Designing a minibinder against the toxin CcdB

The target is the toxin CcdB from Sphingomonadales: MARFGVYLLPNGGLVLDCQSDHVDNVGTRLVVPLLPPDDMPAGLPALHPCFDIEGKRLMMATHLAGAVHSRLLKQPVSMLHHHQDRIMRALDILLTGF

The starting minibinder is: SNRIDVLEELLEEAQRAIASPPEEFEERVRRNLRRAARRLREAGFTYDEIRGILELFEENVKDPRKKRIYRRVMEEVMRELAAQ

This is the structural model for those sequences.
């Protein structure tokens, strides 16, 4: 598992691992679902950024952030390190309003 | 197609096999996992990646007896794959 990895879950959902690698022994990881972008209002790009991931355009559904067991995050399908500023910006908006 | 599309398709197929009635479970899972492993190898996944994917599908098997059957079948399929 690694921060900013994209993972397929057993239920078929895609998630983005947003948890620090410094906090890696608590049994869970904070993840955000990646969803088709047609489900969101056009006026929230910074809270719900879109990324091109393996040829698919997916939206970070930041308001649906949650925890998953770390054992589910073994084989990433993609890594989004190069988008870290946009990912962290979205989480800042969720947590602080700014 | 891409890695996400392949994995999503195979996950759906595995879920259907896992949902089989108890008397059909072992045979359906064996057939599904053999097909999935071959398709993953043809798509360029490594042996370790294929094992990890089949282990991910196992998370959808809740009954302990079925889970033991699944694990045994998965190990058989992985040995067959290694022999090719």
């Amino acid at each position: 598992m690694a921060r900013f990895g994209v993972y397929l879950l057993p239920n078929g959902g895609l998630v983005l691992d947003c948890q620090s690698d410094h906090v890696d022994n608590v049994g869970t990881r904070l993840v955000v679902p990646l969803l088709p972008p047609d489900d969101m209002p056009a006026g929230l790009p910074a809270l719900h950024p879109c990324f091109d991931i393996e040829g698919k355009r997916l939206m970070m559904a930041t308001h649906l952030a949650g925890a998953v067991h770390s054992r589910l995050l073994k084989q990433p399908v993609s890594m989004l390190h190069h988008h870290q500023d946009r990912i962290m910006r979205a989480l800042d908006i969720l947590l602080t309003g700014f | 197609s891409n890695r996400i599309d392949v994995l999503e398709e195979l996950l759906e197929e595995a879920q259907r096999a896992i949902a089989s009635p108890p008397e059909e479970f072992e045979e359906r899972v064996r057939r599904n996992l053999r097909r999935a492993a071959r398709r993953l190898r043809e798509a360029g996944f490594t042996y370790d990646e294929i094992r990890g994917i089949l282990e991910l599908f196992e998370e959808n098997v809740k009954d302990p007896r079925k889970k033991r059957i699944y694990r045994r079948v998965m190990e058989e399929v992985m040995r067959e794959l290694a022999a090719q």

All structures and effects described here come from computation, and none has been measured in an experiment.

Mutant 1. The replacement Glu8Gln is made in the first helix of the starting binder, where the glutamate only grazes target Gly12, Leu14 and Lys56. It is predicted to boost binding. The glutamine forms a hydrogen bond to the backbone of target Gly12. This probably explains the gain, since an amide can donate a hydrogen to a backbone carbonyl and a charged carboxylate cannot. The mutant becomes the template, the best design so far, on which further replacements are made and against which they are judged.

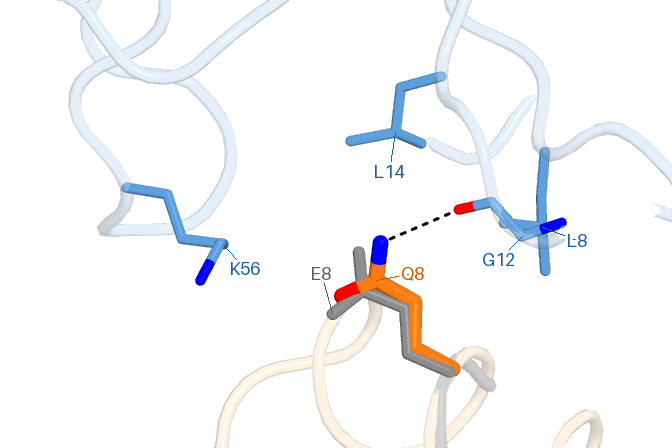
Glu8Gln is shown with the old side chain in gray, the new one in orange, and target Leu8, Gly12, Leu14 and Lys56 in blue. Dashes in these pictures mark polar contacts in a single prediction; a bond that most other predictions lack is treated as absent in the text.

Mutant 2. Asp5Phe and Leu7Tyr in the first helix are combined with Glu59Leu in the third. In the template, Asp5 forms a salt bridge with target Lys56, Leu7 rests on target Val77, and Glu59 lies against target Pro10 and Leu72 while pairing with Arg71. The result is a large predicted loss, and no reliable bound arrangement emerges. Stripping away acids that face positive target residues is a plausible cause, though the bulkier tyrosine may contribute. The template is retained.

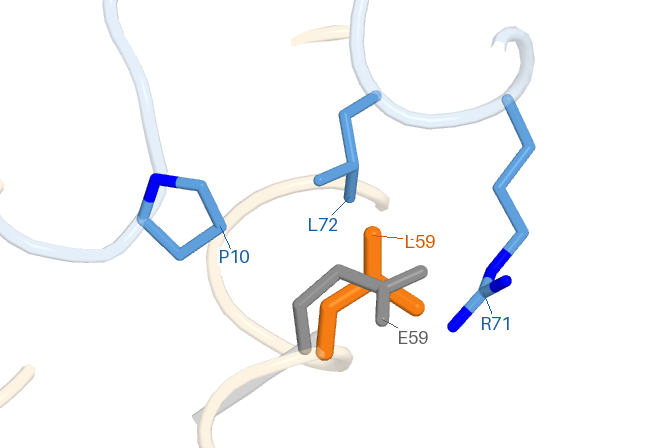
Glu59Leu is overlaid on the template's pose, beside target Pro10, Arg71 and Leu72.

Mutant 3. Leu7Ala, made alone, shortens the side chain that rests on target Val77. Predicted binding is essentially unchanged. The alanine just brushes target Leu8, and binder Arg3 gains a hydrogen bond to the backbone of target Val77. Meanwhile, binder Ile4 loses its packing against target Ile53 and Lys56, as does binder Leu11 against target Leu8. These changes seem to cancel, suggesting that leucine is dispensable at position 7. The template stays as it is.

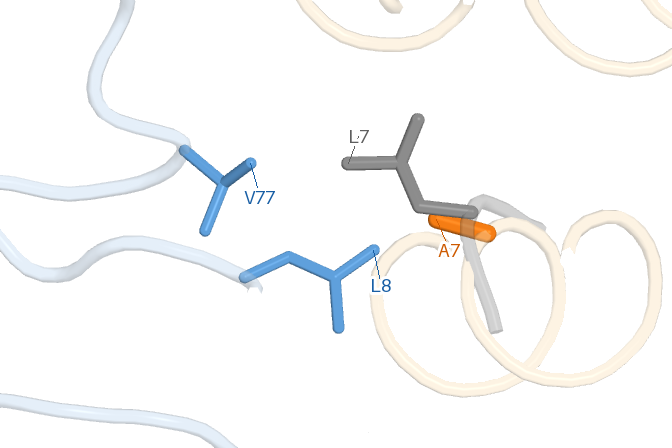
Leu7Ala is shown with target Leu8 and Val77.

Mutant 4. Leu7Ser comes with Leu56Ile and Glu59Phe. Besides the Leu7 contact with target Val77, this alters the third helix where Leu56 covers target Leu8, Leu9 and Pro10, and where Glu59 meets target Pro10, Arg71 and Leu72. The mutant is far inferior by the score and is dropped. It has no dependable docked pose. As in mutant 2, the acid at position 59 has given way to a hydrophobic group, which makes it a suspect, but the other replacements cannot be cleared.

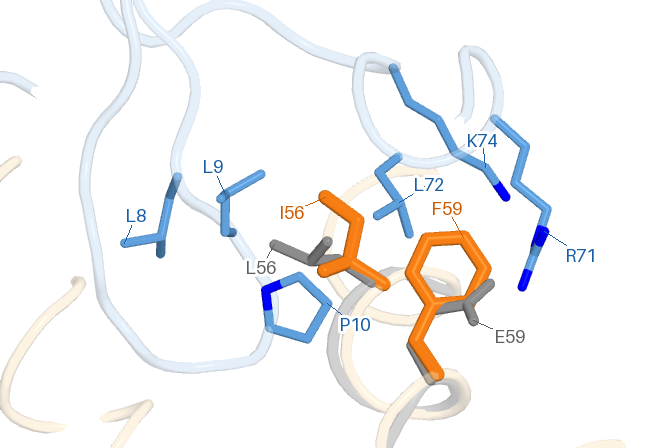
Glu59Phe and Leu56Ile are overlaid on the template's pose, with target Leu8, Leu9, Pro10, Arg71, Leu72 and Lys74.

Mutant 5. Ile4His and Asp5Phe change neighbors at the start of the first helix. Ile4 nestles among target Leu14, Ile53, Glu54, Lys56 and Val77, while Asp5 pairs with that same lysine. The combination is predicted to diminish binding greatly, and the binder can no longer be placed with confidence. A polar ring probably suits this largely greasy patch poorly, and phenylalanine cannot form the salt bridge. Neither replacement is kept.

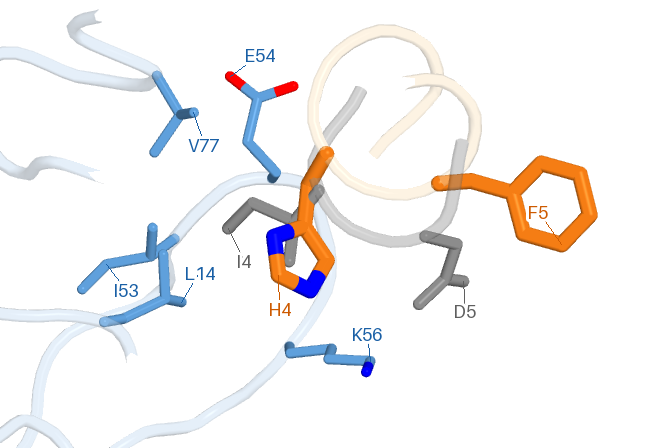
Ile4His and Asp5Phe are shown with target Leu14, Ile53, Glu54, Lys56 and Val77.

Mutant 6. Asn60Met replaces a third-helix residue that both leans on target Pro10 and hydrogen-bonds to its backbone. The mutant is predicted to bind more weakly. Methionine makes only glancing contact with the proline and has no donor for the hydrogen bond. A proline may look like a purely hydrophobic partner, but its backbone carbonyl apparently rewards a short polar side chain. Asn60 stays.

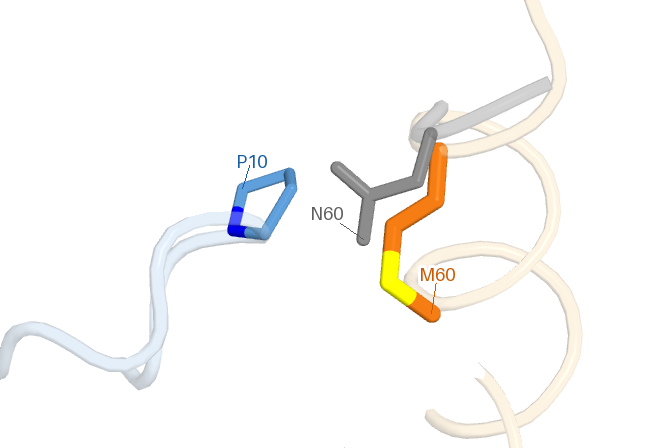
Asn60Met is shown beside target Pro10.

Mutant 7. Leu7Ala returns, now with Leu54Met and Leu56Thr in the third helix. Binder Leu7 touches target Val77, binder Leu54 has no consistent partner on the target, and binder Leu56 covers target Leu8, Leu9 and Pro10. Together they give a predicted gain, and all three enter the template. The smaller Thr56 keeps target Leu9 and Pro10 but releases Leu8, while Met54 still makes no lasting contact. Binder Arg3 bonds to the backbone of target Val77, binder Phe45 packs against that valine, and binder Glu55 reaches target Lys74. Binder Asn2 loses a hydrogen bond to the backbone of target Glu54, and Ile4 leaves target Lys56. Smaller side chains may let the helices settle differently. Since Leu7Ala alone was neutral, the gain seems to need at least one of its companions.

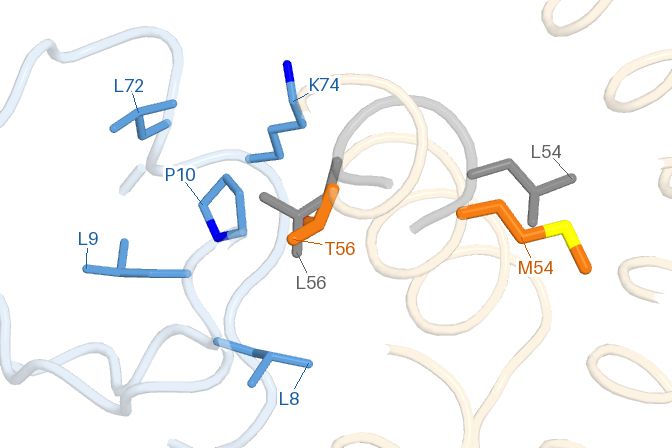
Leu56Thr and Leu54Met are shown with target Leu8, Leu9, Pro10, Leu72 and Lys74.

Mutant 8. Arg3Tyr is paired with Asp48Asn. Arg3 forms a salt bridge with target Glu54 as well as its bond to the Val77 backbone, whereas Asp48, in the third helix, scarcely reaches target Gln75. Predicted binding falls sharply, with no trustworthy pose, so the template stands. The arginine is the likelier cause, because tyrosine cannot reproduce its combination of positive charge and flexible reach, although the two replacements are not separated.

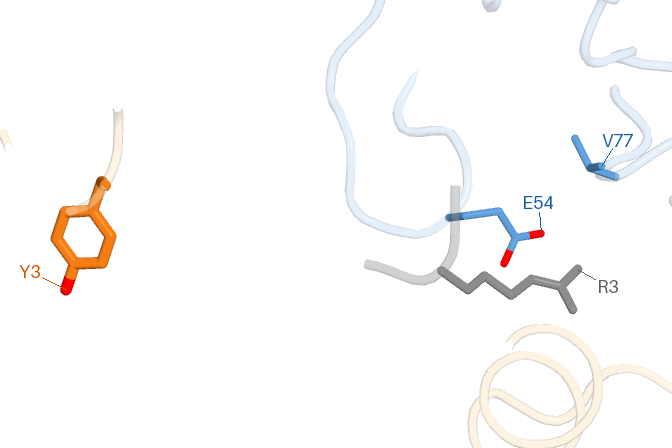
Arg3Tyr is overlaid on the template's pose, with target Glu54 and Val77.

Mutant 9. The replacements are Ile4Leu, Glu55Arg and Glu59Leu. Ile4 sits on target Leu14, Glu54 and Val77, Glu55 lies along target Lys74, and Glu59 pairs with target Arg71 and Lys74 while packing on Pro10 and Leu72. This mutant is inferior by the score and is set aside. Leu4 preserves the isoleucine's contacts and adds target Ile53. Arg55, however, brings positive charge close to target Lys74, and Leu59 keeps Pro10 and Leu72 but forfeits the salt bridges. The loss is therefore most likely electrostatic.

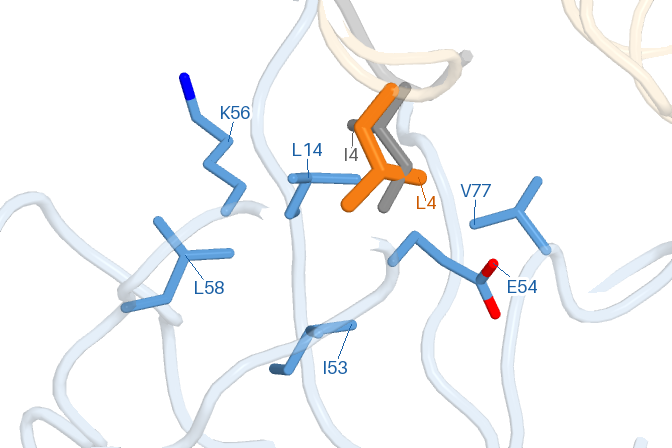
Ile4Leu is shown among target Leu14, Ile53, Glu54, Lys56, Leu58 and Val77.

Mutant 10. Ala7Lys is combined with Glu49Ile and Ile53Val in the third helix. Ala7 lightly touches target Leu8, Glu49 lies against target Gln75, and binder Ile53 contacts target Val77. A large predicted loss follows, and the complex has no well-defined arrangement. A long, charged lysine may fit badly beside the target's hydrophobic residues, though either of the other replacements could share the blame. None is carried forward.

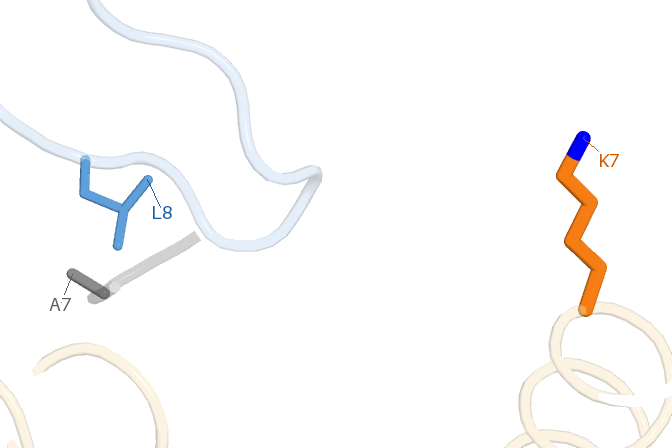
Ala7Lys is overlaid on the template's pose, next to target Leu8.

Mutant 11. Asn32Phe changes a second-helix residue with no regular target contact, and Glu49Gln changes the acid lying against target Gln75. The mutant is predicted to bind more tightly and becomes the template. Gln49 forms a hydrogen bond to the backbone of target Pro76, although binder Gln15 loses its bond to the backbone of target Pro10. As in mutant 1, an amide replaces an acid and finds the target's main chain. That is an attractive explanation, but Phe32, while still making no steady contact, could act through the binder's fold.

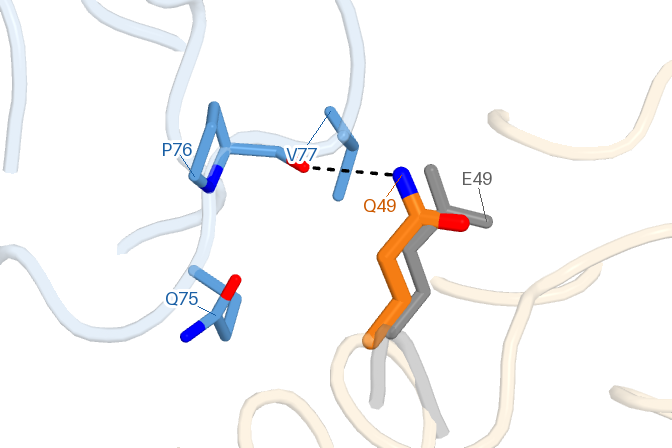
Glu49Gln is shown with target Gln75, Pro76 and Val77.

Mutant 12. Asn2Ser alters the loop before the first helix, where the asparagine skims target Glu54, Gly55 and Lys56, and Asp48Glu lengthens the acid near target Gln75. The score shows no real difference. Both new side chains remain marginal to the interface, which probably explains why such mild changes are tolerated. Binder Ile4 picks up target Ile53, while binder Gln8 loses a hydrogen bond to target Lys56. The template is unchanged.

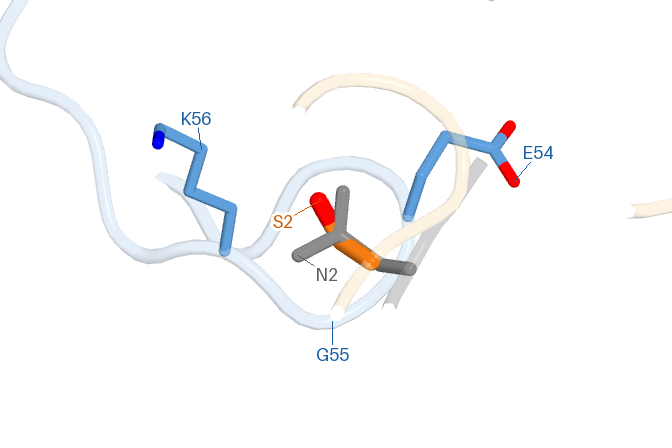
Asn2Ser is shown with target Glu54, Gly55 and Lys56.

Mutant 13. Ala7Trp puts the largest side chain where alanine only brushes target Leu8. It is predicted to diminish binding severely. The tryptophan does pack against target Leu8 and Val77, but binder Ile4 shifts from Val77 toward target Ile53 and Lys56, and binder Gln8 loses its hydrogen bonds to target Gly12 and Lys56. The ring appears to push the first helix out of position, so the added packing costs more than it returns. Ala7 is retained.

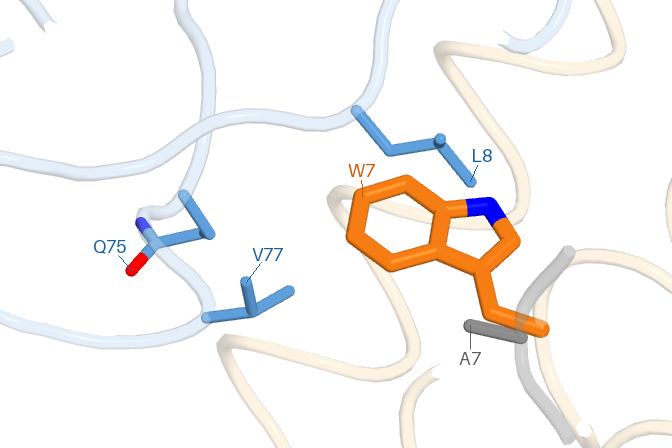
Ala7Trp is shown with target Leu8, Gln75 and Val77.

Mutant 14. Leu11Ile and Ile53Val are both conservative. Binder Leu11 packs against target Leu8, and binder Ile53 now only grazes target Val77. The outcome is a predicted loss, so neither is adopted. Ile11 keeps target Leu8 and adds Gly12, while Val53 falls out of steady contact. Binder Asn60 stops packing on target Pro10, but binder Asn2 bonds to the backbone of target Glu54 and binder Gln8 gains target Leu8. These mixed changes do not clearly explain the result.

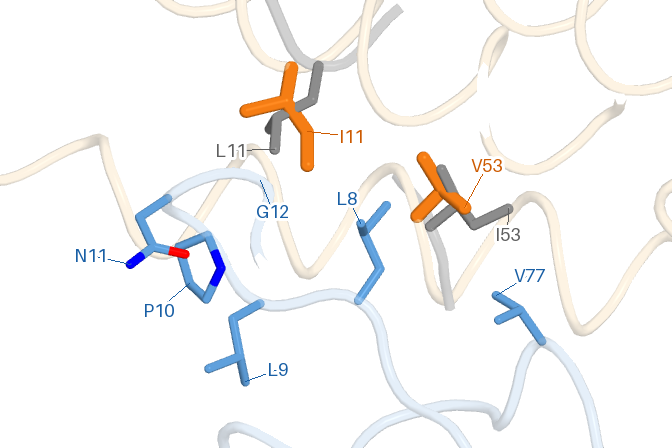
Leu11Ile and Ile53Val are shown with target Leu8, Leu9, Pro10, Asn11, Gly12 and Val77.

Mutant 15. Asn2Asp and Gln49Arg each introduce a charge. Asn2 lies at the edge of target Glu54, Gly55 and Lys56, and Gln49 bonds to the backbone of target Pro76. The mutant is far inferior by the score and is discarded. Arg49 preserves the backbone bond, Asp2 only brushes target Glu54, and binder Arg3 loses its bond to the Val77 backbone. An acid near target Glu54 might unsettle this end of the helix, but the contacts only partly account for so large a drop.

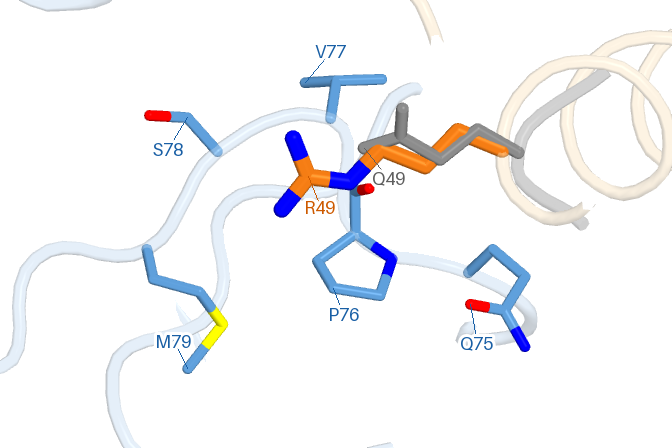
Gln49Arg is shown with target Gln75, Pro76, Val77, Ser78 and Met79.

Mutant 16. Leu11Phe, Gln49Asn and Glu59Asp are made together. Leu11 rests on target Leu8, Gln49 holds the backbone of target Pro76, and Glu59 spans target Pro10, Arg71, Leu72 and Lys74. This mutant is predicted to bind much more weakly and is not kept. Asn49 retains the backbone bond, but Phe11 leaves target Leu8 for Pro10, Asn11 and Gly12. The shorter Asp59 keeps target Pro10 and Lys74 while losing Arg71 and Leu72. Binder Arg3 and Gln8 also lose their bonds to the target backbone, despite some extra packing by Arg3 and Ile4. Excess bulk at position 11 and insufficient reach at 59 may both contribute.

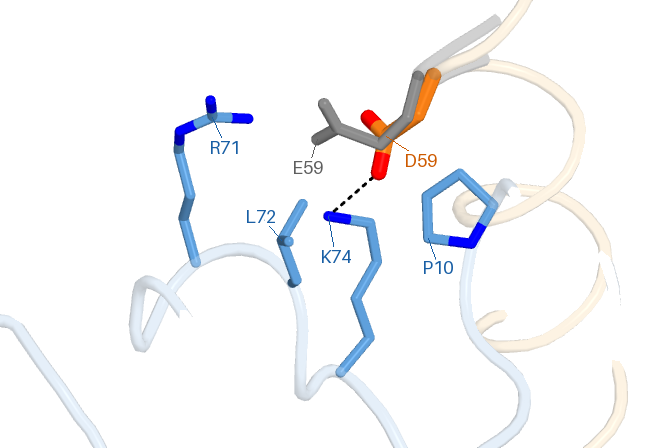
Glu59Asp is shown with target Pro10, Arg71, Leu72 and Lys74.

The best design overall is mutant 11, which carries Leu7Ala, Glu8Gln, Asn32Phe, Glu49Gln, Leu54Met and Leu56Thr. It is far superior to the starting binder by the score, and its interface is predicted with confidence.

Its sequence is: SNRIDVAQELLEEAQRAIASPPEEFEERVRRFLRRAARRLREAGFTYDQIRGIMETFEENVKDPRKKRIYRRVMEEVMRELAAQ

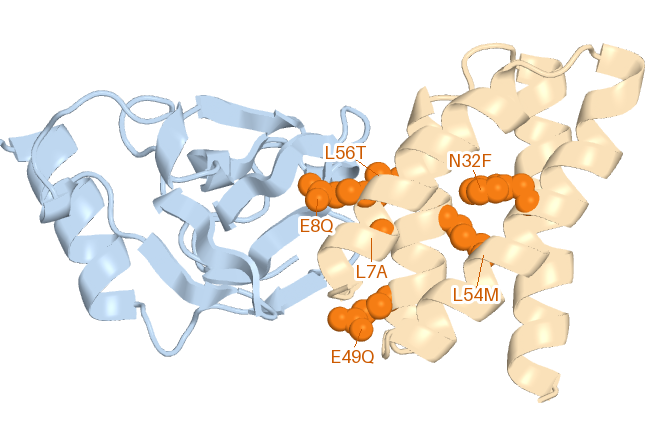
The final complex is shown with the target in pale blue, the binder in pale orange, and side chains that differ from the start as orange spheres.

Against CcdB, the predictions favor a binder whose first and third helices combine modest hydrophobic packing with hydrogen bonds to the target's backbone. The amides of binder Gln8, Gln49 and Asn60 serve target Gly12, Pro76 and Pro10, respectively, with the evidence clearest at positions 8 and 60, which were changed alone. Binder Ile4 supplies aliphatic packing on target Leu14 and Val77, Leu11 covers target Leu8, Phe45 meets target Val77, and the compact Thr56 sits on target Leu9 and Pro10. Position 7 accepts alanine or leucine.

The predictions also favor matching the surrounding charges, though this evidence comes from combined replacements. Binder Arg3 suits target Glu54 and the Val77 backbone, binder Asp5 suits target Lys56, and a full-length glutamate at 59 reaches both target Arg71 and Lys74. The changes to avoid are a bulky ring at position 7, positive charge facing target Lys74, and hydrophobic side chains in place of the residues that form these salt bridges and backbone hydrogen bonds.